Substitutions in an antibody Fv directed at a halobacterial MarR family regulator

The antibody Fv covers a surface of a MarR family transcriptional regulator from Halobacteria where the end of a helix runs into a strand and a glycine-rich turn. This patch combines exposed backbone with small nonpolar side chains, tyrosines and a few charges. All structures and binding outcomes described here are computational predictions, and none has been measured.

Target: MRKSGKWMVLLDERILELFVESDEDYMSVSEIAEHPRIPYSSQYVGQRSRKLANHGLLYAVGNGMYTLTDEGEAYLKGEYNAAENGNAEVSTSEDAGETQDEA

Starting design: VH: EVQLQESGPGLVKPSQSLSLTCTVTGYSIISDYYWNWLRQLPGNKLEWMGYISPSGYTYYNPSLKRRISITRDTSKNQFFLQLNSVTTEDTATYYCAREDVFEHSSLDYWGQGTSVTVSS VL: DIQMTQTTSSLSASLGDRVTISCRASQDVRSVLNWYQQKPDGTVKLLIYYASNLHSGVPSRFSGSGSGTDYSLTISNLDQDDIATYFCQQNFKRTPTFGGGTKLEIK

The two are predicted to dock like this:
Amino acid sequence: MRKSGKWMVLLDERILELFVESDEDYMSVSEIAEHPRIPYSSQYVGQRSRKLANHGLLYAVGNGMYTLTDEGEAYLKGEYNAAENGNAEVSTSEDAGETQDEA
Amino acid sequence: EVQLQESGPGLVKPSQSLSLTCTVTGYSIISDYYWNWLRQLPGNKLEWMGYISPSGYTYYNPSLKRRISITRDTSKNQFFLQLNSVTTEDTATYYCAREDVFEHSSLDYWGQGTSVTVSS
Amino acid sequence: DIQMTQTTSSLSASLGDRVTISCRASQDVRSVLNWYQQKPDGTVKLLIYYASNLHSGVPSRFSGSGSGTDYSLTISNLDQDDIATYFCQQNFKRTPTFGGGTKLEIK
């Protein structure tokens, strides 16, 4: 069972799933938004892709290009809790076993 | 204009914790950029240590993962480095830097650097 | 981790010269490669991002080129201000890594 954060929306799930299903390791916002299962504008897809990167589920390499992180893959498998790092104050992700060790 | 300034003690004893502050002016640390710590070890060896994102998500260099934490105080527009259990091998100049992750994938503003010596 | 190699650690040239500093990655970094200038006082500035794009405010006598695993920084018409150490950095993989630096001196 996936452990979503309160910051997440359904589109986030669809974006992450595309990376698992794709033959390409890297995708642009344009490529994501052109997919038949993504009925949203590239502008909105871009906003959500930035949000996913800010929460560690995607990695941005610039110019609208992204790749799935180990945390993103673990999230889809129900092995990562996406709610934990939404805190803006003094907080750490010391419980980073599954996600931090993947590097 | 955006400015970053490191501060903290310049001398730390082995086995203690190193704590540094980066004070940011001219830009909010919760906006679009990522906030990084780096260090320069003897022999010009630059090492990326980790970052904190606008949402508060942190990611660390695997080589440091059990000893490092990066936190922030958004009300003071500051972010912090803590490195635990230091040894003489942690003697370095420490930098904070802003990263333009989404457009240029580069560290576009750096602090002046602060020298930290780990010695008995 | 991707290892970044700058085989030339120190380089001496004359004012007005053109020099090229090389950087090699242990694997393809798809041009997500930056160049930084560290002045003798320790201050660091971004020069080049994405292998070849000049950062705002950087003189046009700086240029970058390369792709794949091989990259270079070229400095034309060397000026006294160019006395510095130059670092390449890949940001393609999630752990960014730096070259060992090339120190430039004007003789």
């Amino acid at each position: 069972m996936r452990k979503s954060g309160k910051w997440m929306v359904l589109l986030d799930e669809r974006i992450l799933e595309l990376f698992v299903e794709s033959d390409e390791d890297y995708m642009s916002v344009s490529e994501i938004a052109e997919h038949p299962r993504i009925p949203y504008s590239s502008q909105y897809v871009g906003q959500r892709s930035r949000k996913l990167a800010n929460h560690g589920l995607l990695y941005a390499v610039g110019n609208g290009m992204y790749t799935l992180t180990d945390e993103g893959e673990a999230y889809l498998k129900g092995e990562y809790n996406a709610a934990e790092n939404g805190n803006a104050e003094v907080s750490t992700s010391e419980d980073a076993g599954e996600t931090q060790d993947e590097a | 204009e955006v400015q970053l300034q490191e501060s903290g003690p310049g001398l730390v004893k082995p086995s203690q914790s190193l704590s540094l502050t980066c004070t940011v002016t001219g830009y909010s640390i919760i906006s679009d950029y990522y906030w990084n710590w780096l260090r320069q070890l003897p022999g010009n060896k630059l090492e990326w240590m980790g970052y904190i994102s606008p949402s508060g998500y942190t990611y660390y260099n695997p080589s440091l993962k059990r000893r490092i934490s990066i936190t922030r105080d958004t009300s003071k527009n500051q972010f912090f480095l803590q490195l635990n259990s230091v040894t003489t091998e942690d003697t370095a100049t420490y930098y904070c830097a802003r990263e333009d992750v989404f457009e240029h994938s580069s560290l576009d503003y750096w602090g002046q650097g602060t020298s930290v010596t780990v010695s008995s | 981790d991707i290892q970044m190699t700058q085989t030339t650690s120190s380089l001496s040239a004359s004012l007005g010269d053109r020099v090229t500093i090389s950087c090699r990655a242990s694997q393809d970094v798809r041009s997500v490669l930056n160049w930084y200038q560290q002045k003798p006082d320790g201050t660091v500035k971004l020069l080049i991002y994405y292998a070849s794009n000049l950062h705002s405010g950087v003189p046009s006598r700086f240029s970058g080129s390369g792709s794949g695993t091989d990259y270079s920084l070229t400095i034309s018409n060397l000026d006294q201000d160019d006395i510095a150490t130059y670092f390449c950095q890949q940001n393609f993989k999630r752990t960014p890594t730096f070259g060992g630096g090339t120190k430039l001196e004007i003789k």

HC and LC denote the antibody's heavy and light chains, numbered sequentially along each chain. At the start, HC CDR1 and CDR2 surround the helix end at target Asn54, while HC CDR3 reaches between target Arg50 and the turn at Asn63. The LC meets that turn and target Tyr26, Tyr59 and Glu71. Each variant is made from the best design so far and compared with it.

Variant 1 changes HC Tyr34 to Trp and HC Ser105 to Asn. The tyrosine hydrogen-bonds to target Ala53 and Asn54, while the serine only grazes target Val61 and Gly62. Computed binding is about unchanged, and the starting design is kept. HC Trp34 lies against target Ala53 and Tyr59 and still bonds to Asn54, and HC Asn105 meets target Gly62. The pose shifts, however, and lost hydrogen bonds to the backbone of target Val61 through Asn63 may offset the added packing.

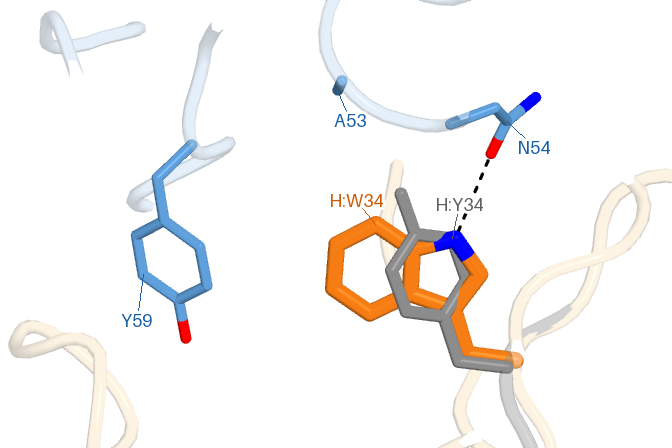
HC Tyr34 to Trp beside target Ala53, Asn54 and Tyr59, with the old side chain gray, the new one orange and target residues blue. Dashes in these pictures mark polar contacts in a single prediction; the discussion ignores those that don't recur across predictions.

Variant 2 takes HC Tyr34 to Met, replacing the ring against target Asn54, and HC Thr58 to Val, at a position with no steady contact. It comes out far behind in the prediction. The Fv sits differently, with HC Met34 just brushing target Ser30 and Ser42. Methionine lacks the tyrosine's hydroxyl, which may leave the helix end poorly anchored.

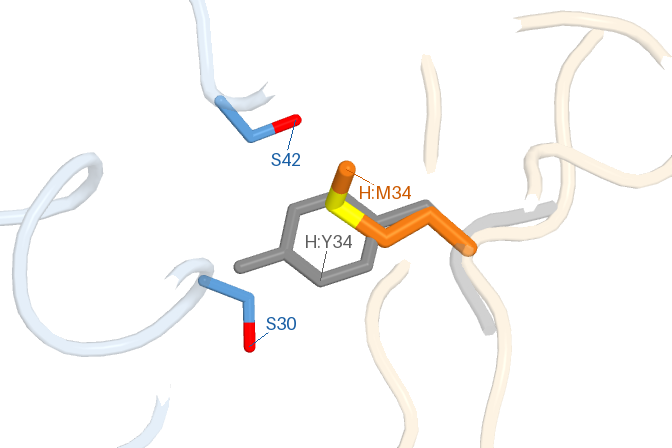
HC Tyr34 to Met near target Ser30 and Ser42, with the old binder laid onto the new pose.

Variant 3 combines HC Ser53 to Thr with HC Phe102 to Tyr. The serine bonds to the backbone of target Asn54, and the phenylalanine nests among target Arg50, Ala53, Ala60 and Tyr66. Computed binding goes down sharply. No reliable pose emerges, so crowding by the added methyl or hydroxyl is only a conjecture.

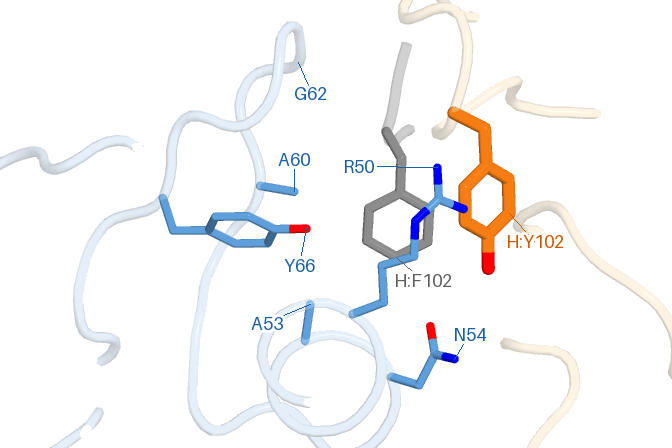
HC Phe102 to Tyr, laid onto the earlier pose among target Arg50, Ala53, Ala60 and Tyr66.

In variant 4, HC Tyr57 to Glu accompanies LC Phe92 to Pro. The tyrosine covers target His55 and Gly56 and hydrogen-bonds to Glu71, while the phenylalanine rests on target Tyr26. The prediction puts this pair far behind. The Fv cannot be placed with confidence. Both rings are gone, and the new glutamate may be repelled by target Glu71.

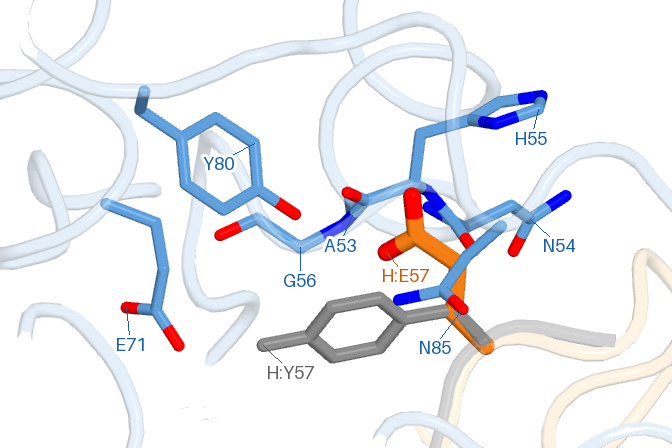
HC Tyr57 to Glu, laid onto the earlier pose beside target His55, Gly56 and Glu71.

Variant 5 carries HC Ile30 to Thr and LC Phe92 to Tyr. The isoleucine has no steady partner, and the phenylalanine touches target Tyr26. Computed binding goes up, making this the best design so far, and both substitutions are carried forward. LC Tyr92 keeps the packing and adds a hydrogen bond from its backbone to target Tyr26. That bond is a plausible source of the gain, although HC Thr30, still out of contact, could act indirectly.

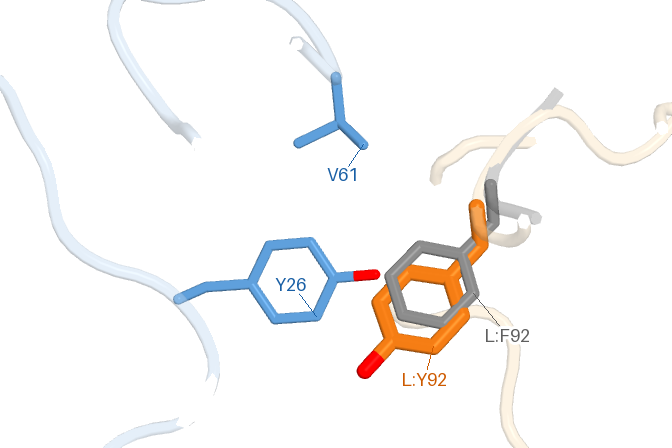
LC Phe92 to Tyr beside target Tyr26 and Val61.

Variant 6 alters two neighbors, HC Gly56 to Leu and HC Tyr57 to Leu. The glycine skims target Gly86 and Ala88, and the tyrosine engages target His55, Gly56 and Glu71. This design falls behind in the prediction. It adopts another pose, with HC Leu57 against target Glu34 and HC Leu56 unengaged. Losing the tyrosine's hydrogen bond or the glycine's backbone freedom could unseat the loop.

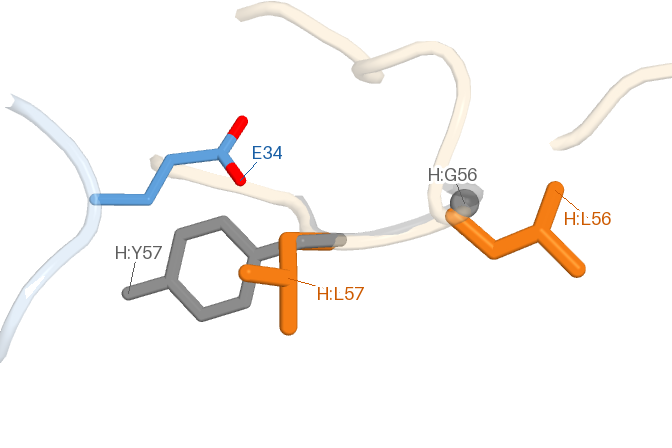
HC Gly56 to Leu and HC Tyr57 to Leu near target Glu34, with the old binder laid onto the new pose.

HC Ser53 to Gly and HC Tyr59 to Arg make up variant 7. The serine holds the backbone of target Asn54, and the tyrosine leans on target Gln100. Computed binding goes down. In a different pose, HC Gly53 has no steady contact and HC Arg59 only brushes target Ala33, Glu34 and Tyr40. Removing the serine hydroxyl probably costs an attachment to the helix end, though the added charge may also matter.

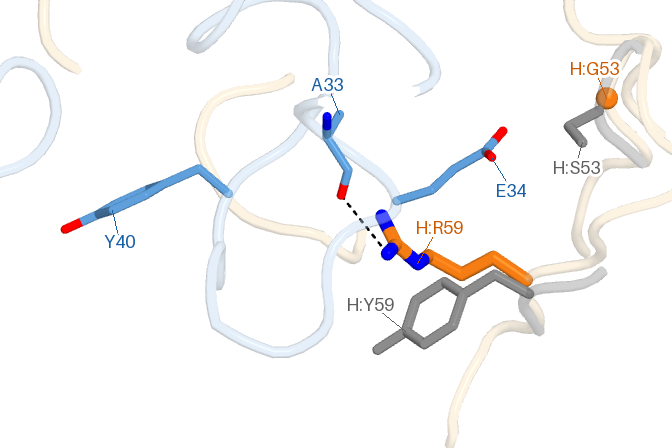
HC Ser53 to Gly and HC Tyr59 to Arg with target Ala33, Glu34 and Tyr40, the old binder laid onto the new pose.

Variant 8 pairs HC Tyr34 to Thr with LC Tyr92 to Trp. The first tyrosine bonds to target Ala53 and Asn54, the second to target Tyr26. The result is a large drop in computed binding. HC Thr34 loses steady contact, probably because it is too short. LC Trp92 spreads over target Tyr26 and Val61 but lacks the backbone hydrogen bond, so either substitution could contribute.

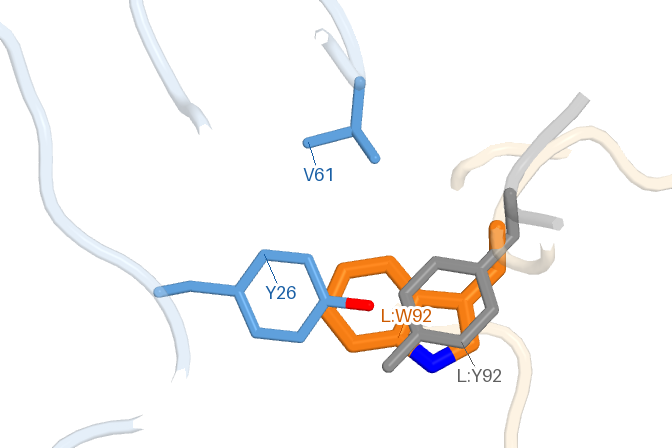
LC Tyr92 to Trp beside target Tyr26 and Val61.

Variant 9 introduces HC Pro54 to Ser and HC Phe102 to Tyr. The proline rests on target Asn54, and the phenylalanine fills the niche between target Arg50, Ala53, Ala60 and Tyr66. The variant lands far behind in the prediction. Both new residues hydrogen-bond to target Asn54, but the pose shifts and HC Tyr34 loses its hold on that residue. Within the niche, HC Tyr102 packs against target Arg50 alone. The added polar contacts appear to be a poor exchange for a buried ring.

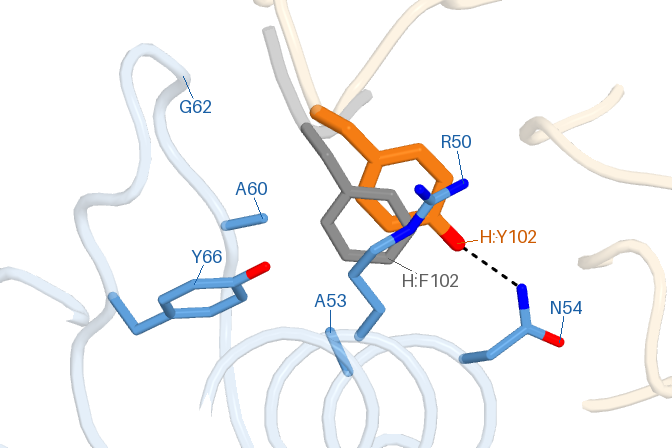
HC Phe102 to Tyr among target Arg50, Ala53, Asn54, Ala60 and Tyr66.

Variant 10 changes HC Tyr34 to Asp and HC Ser53 to Thr, replacing two residues that bond to the backbone of target Asn54. Computed binding falls steeply. There is no dependable pose to interpret, but aspartate is short and, when charged, cannot donate a side-chain hydrogen bond, so it probably suits the carbonyls at a helix end poorly.

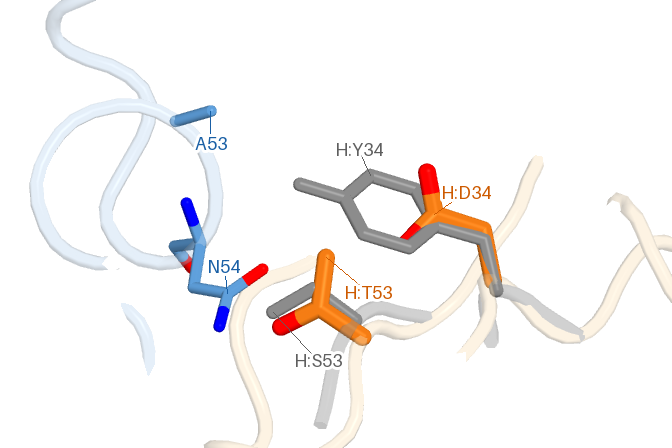
HC Tyr34 to Asp and HC Ser53 to Thr, laid onto the earlier pose beside target Ala53 and Asn54.

In variant 11, HC Tyr34 to Asn and HC Phe102 to Gln replace the ring on target Asn54 and the ring between target Arg50 and Tyr66. The prediction leaves it far behind. The Fv reorients, with HC Asn34 grazing target Ser30 and Ser42 and HC Gln102 scarcely reaching target Asn63. The amides presumably cannot supply the broad packing surfaces of the aromatics.

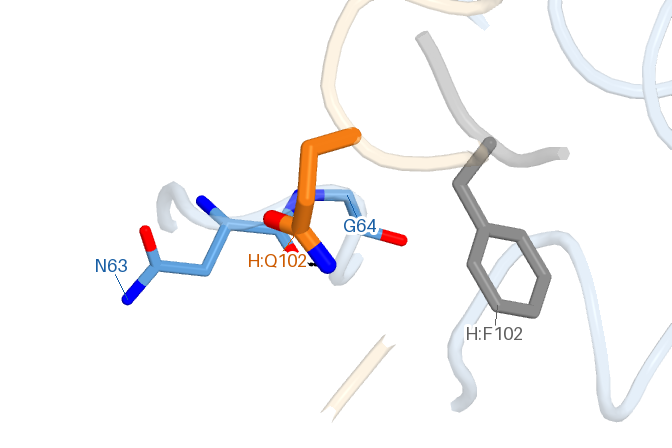
HC Phe102 to Gln near target Asn63 and Gly64, with the old binder laid onto the new pose.

Variant 12 has HC Ser53 to Arg and HC Tyr57 to Ile. The serine sits against target Asn54, and the tyrosine spans target His55, Gly56 and Glu71. Computed binding goes down by a wide margin. HC Arg53 forms a salt bridge with target Glu34 in a different pose, and HC Ile57 has no steady partner. Arginine is probably too large for the serine's original place.

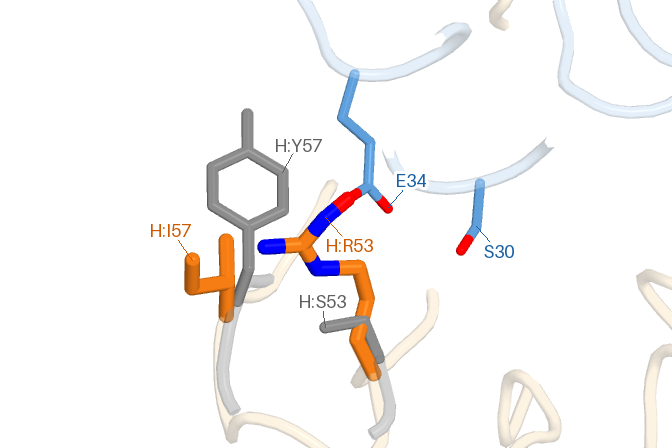
HC Ser53 to Arg and HC Tyr57 to Ile with target Ser30 and Glu34, the old binder laid onto the new pose.

Variant 13 takes HC Tyr59 to Lys and HC Tyr60 to Leu. Both tyrosines touch target Gln100, the second also through a backbone hydrogen bond. It comes out far behind in the prediction. As the pose shifts, HC Lys59 forms a salt bridge with target Glu71, LC Arg94 loses its own, and HC Leu60 makes no steady contact. The lysine seems merely to displace an existing partner, while the contacts with target Gln100 are forfeited.

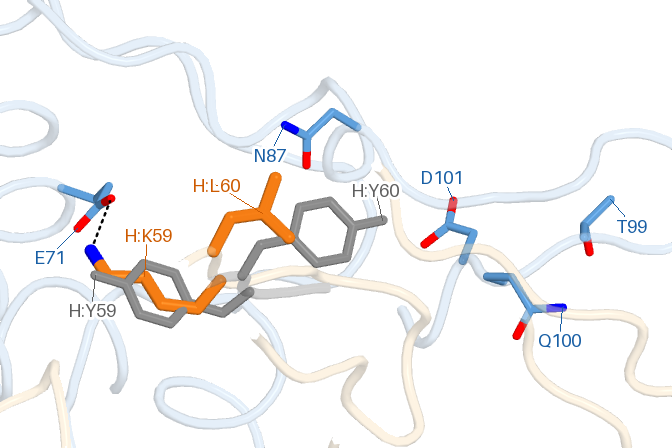
HC Tyr59 to Lys and HC Tyr60 to Leu near target Glu71, Asn87 and Gln100.

Variant 14 combines HC Ser53 to Tyr with HC Gly56 to Met. The serine bonds to target Asn54, and the glycine lightly touches target Gly86 and Ala88. Computed binding declines. The Fv docks differently, with HC Tyr53 on target Ser30 and HC Met56 unengaged, suggesting that this loop has little room for bulk in its original position.

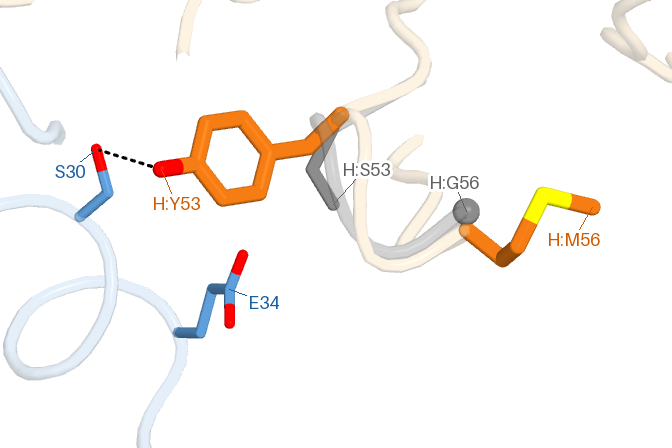
HC Ser53 to Tyr and HC Gly56 to Met with target Ser30 and Glu34, the old binder laid onto the new pose.

HC Tyr57 to Leu and HC Glu103 to Leu form variant 15. The tyrosine contacts target His55, Gly56 and Glu71. The glutamate makes a salt bridge with target Arg50 and a backbone hydrogen bond with Asn63. This pair trails far behind in the prediction. No trustworthy pose is available to explain why, although neither leucine can reproduce the polar side-chain contact it replaces.

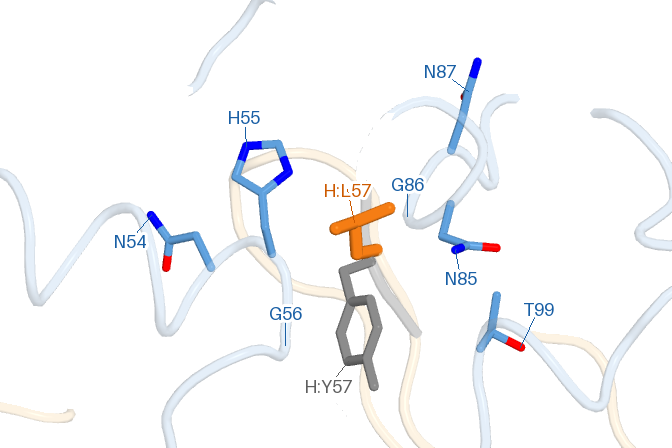
HC Tyr57 to Leu, laid onto the earlier pose beside target Asn54, His55 and Gly56.

Variant 16 changes HC Phe102 to Val and HC Glu103 to Asn, replacing the ring in the niche and the charged partner of target Arg50. Computed binding goes down. The pose shifts, yet both new residues keep their backbone bonds to target Asn63. The salt bridge is lost, and HC Val102 touches target Arg50 without packing against Ala53, Ala60 or Tyr66, so an underfilled niche is a likely contributor.

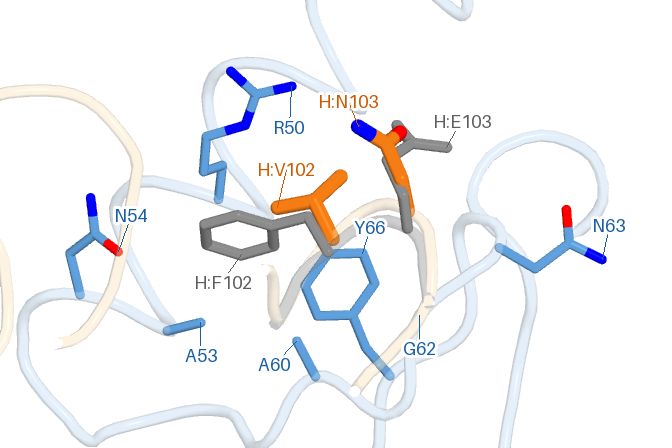
HC Phe102 to Val and HC Glu103 to Asn among target Arg50, Ala53, Ala60, Asn63 and Tyr66.

Variant 17 carries HC Tyr34 to Trp and HC Glu103 to Trp. The tyrosine bonds to target Ala53 and Asn54, and the glutamate pairs with target Arg50 and Asn63. It comes out ahead in the prediction and becomes the best design so far, with both substitutions kept. HC Trp34 packs against target Ala53 and Tyr59 while bonding to Asn54, and HC Phe102 now also reaches target Asn54. HC Trp103 gives up the salt bridge but retains the backbone bond. The indole at HC position 34 may pay off here because the bonds to the turn lost in variant 1 survive, although neither substitution is tested alone.

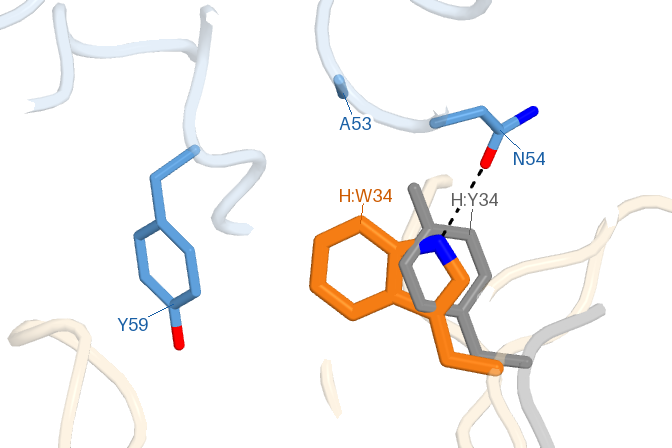
HC Tyr34 to Trp beside target Ala53, Asn54 and Tyr59.

Variant 18 returns HC Trp103 to Glu and changes LC Asn91 to Pro. The tryptophan bonds backbone to backbone with target Asn63, and the asparagine bonds to target Tyr59 through both backbone and side chain. Computed binding goes up, and both substitutions are kept. Each position retains its backbone bond, but the salt bridge to target Arg50 does not reappear. HC Val101 regains packing on target Ala60 that variant 17 lacks, and LC Arg94 gains a bond to the backbone of target Gly56, while LC Val32 leaves target Val61. Proline may stiffen LC CDR3 in a suitable shape, but its effect cannot be separated from the glutamate's.

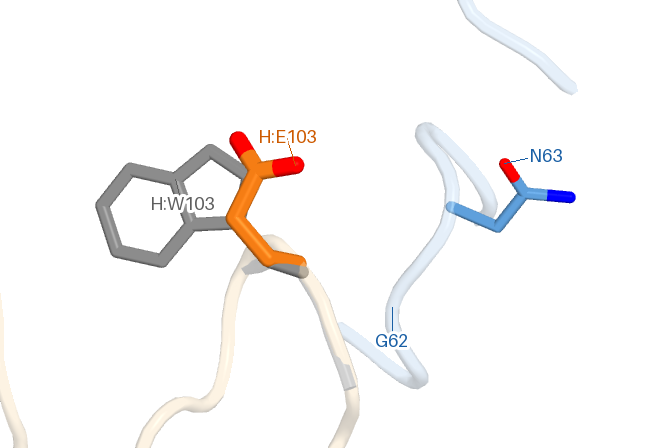
HC Trp103 to Glu beside target Gly62 and Asn63.

Variant 18 is the best design overall, far ahead of the start in the prediction and with a confidently modelled interface. Its net substitutions are HC Ile30 to Thr, HC Tyr34 to Trp, LC Asn91 to Pro and LC Phe92 to Tyr.

Final design: VH: EVQLQESGPGLVKPSQSLSLTCTVTGYSITSDYWWNWLRQLPGNKLEWMGYISPSGYTYYNPSLKRRISITRDTSKNQFFLQLNSVTTEDTATYYCAREDVFEHSSLDYWGQGTSVTVSS VL: DIQMTQTTSSLSASLGDRVTISCRASQDVRSVLNWYQQKPDGTVKLLIYYASNLHSGVPSRFSGSGSGTDYSLTISNLDQDDIATYFCQQPYKRTPTFGGGTKLEIK

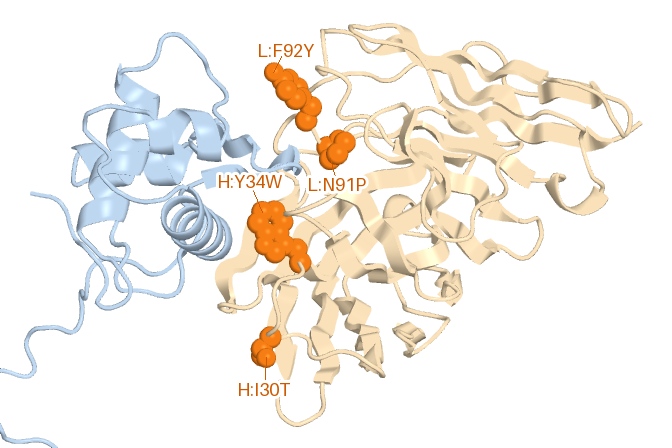
The final complex, with the target pale blue, the binder pale orange and side chains that differ from the start as orange spheres.

The predictions favor a binder that grips the target's helix end while keeping its hydrogen bonds to the backbone of the turn, though paired substitutions make each positional preference an inference. HC position 34 suits a large aromatic hydrogen-bond donor, Trp or Tyr, facing target Ala53 and Asn54. HC position 53 suits a small serine, and HC position 57 a tyrosine that covers target His55 and Gly56 and reaches Glu71. HC position 102 suits phenylalanine, which fills the niche between target Arg50, Ala53, Ala60 and Tyr66. At HC position 103, the backbone bond to target Asn63 persists in the favored designs, whereas the salt bridge appears dispensable.

On the LC, the favored combination is Pro91 with its backbone bonded to target Tyr59, Tyr92 against target Tyr26, and Arg94 paired with target Glu71. The predictions argue against nonaromatic residues at HC positions 34, 57 and 102, a hydroxyl on HC Phe102, added bulk at HC positions 53 and 56, and a second positive charge competing for target Glu71.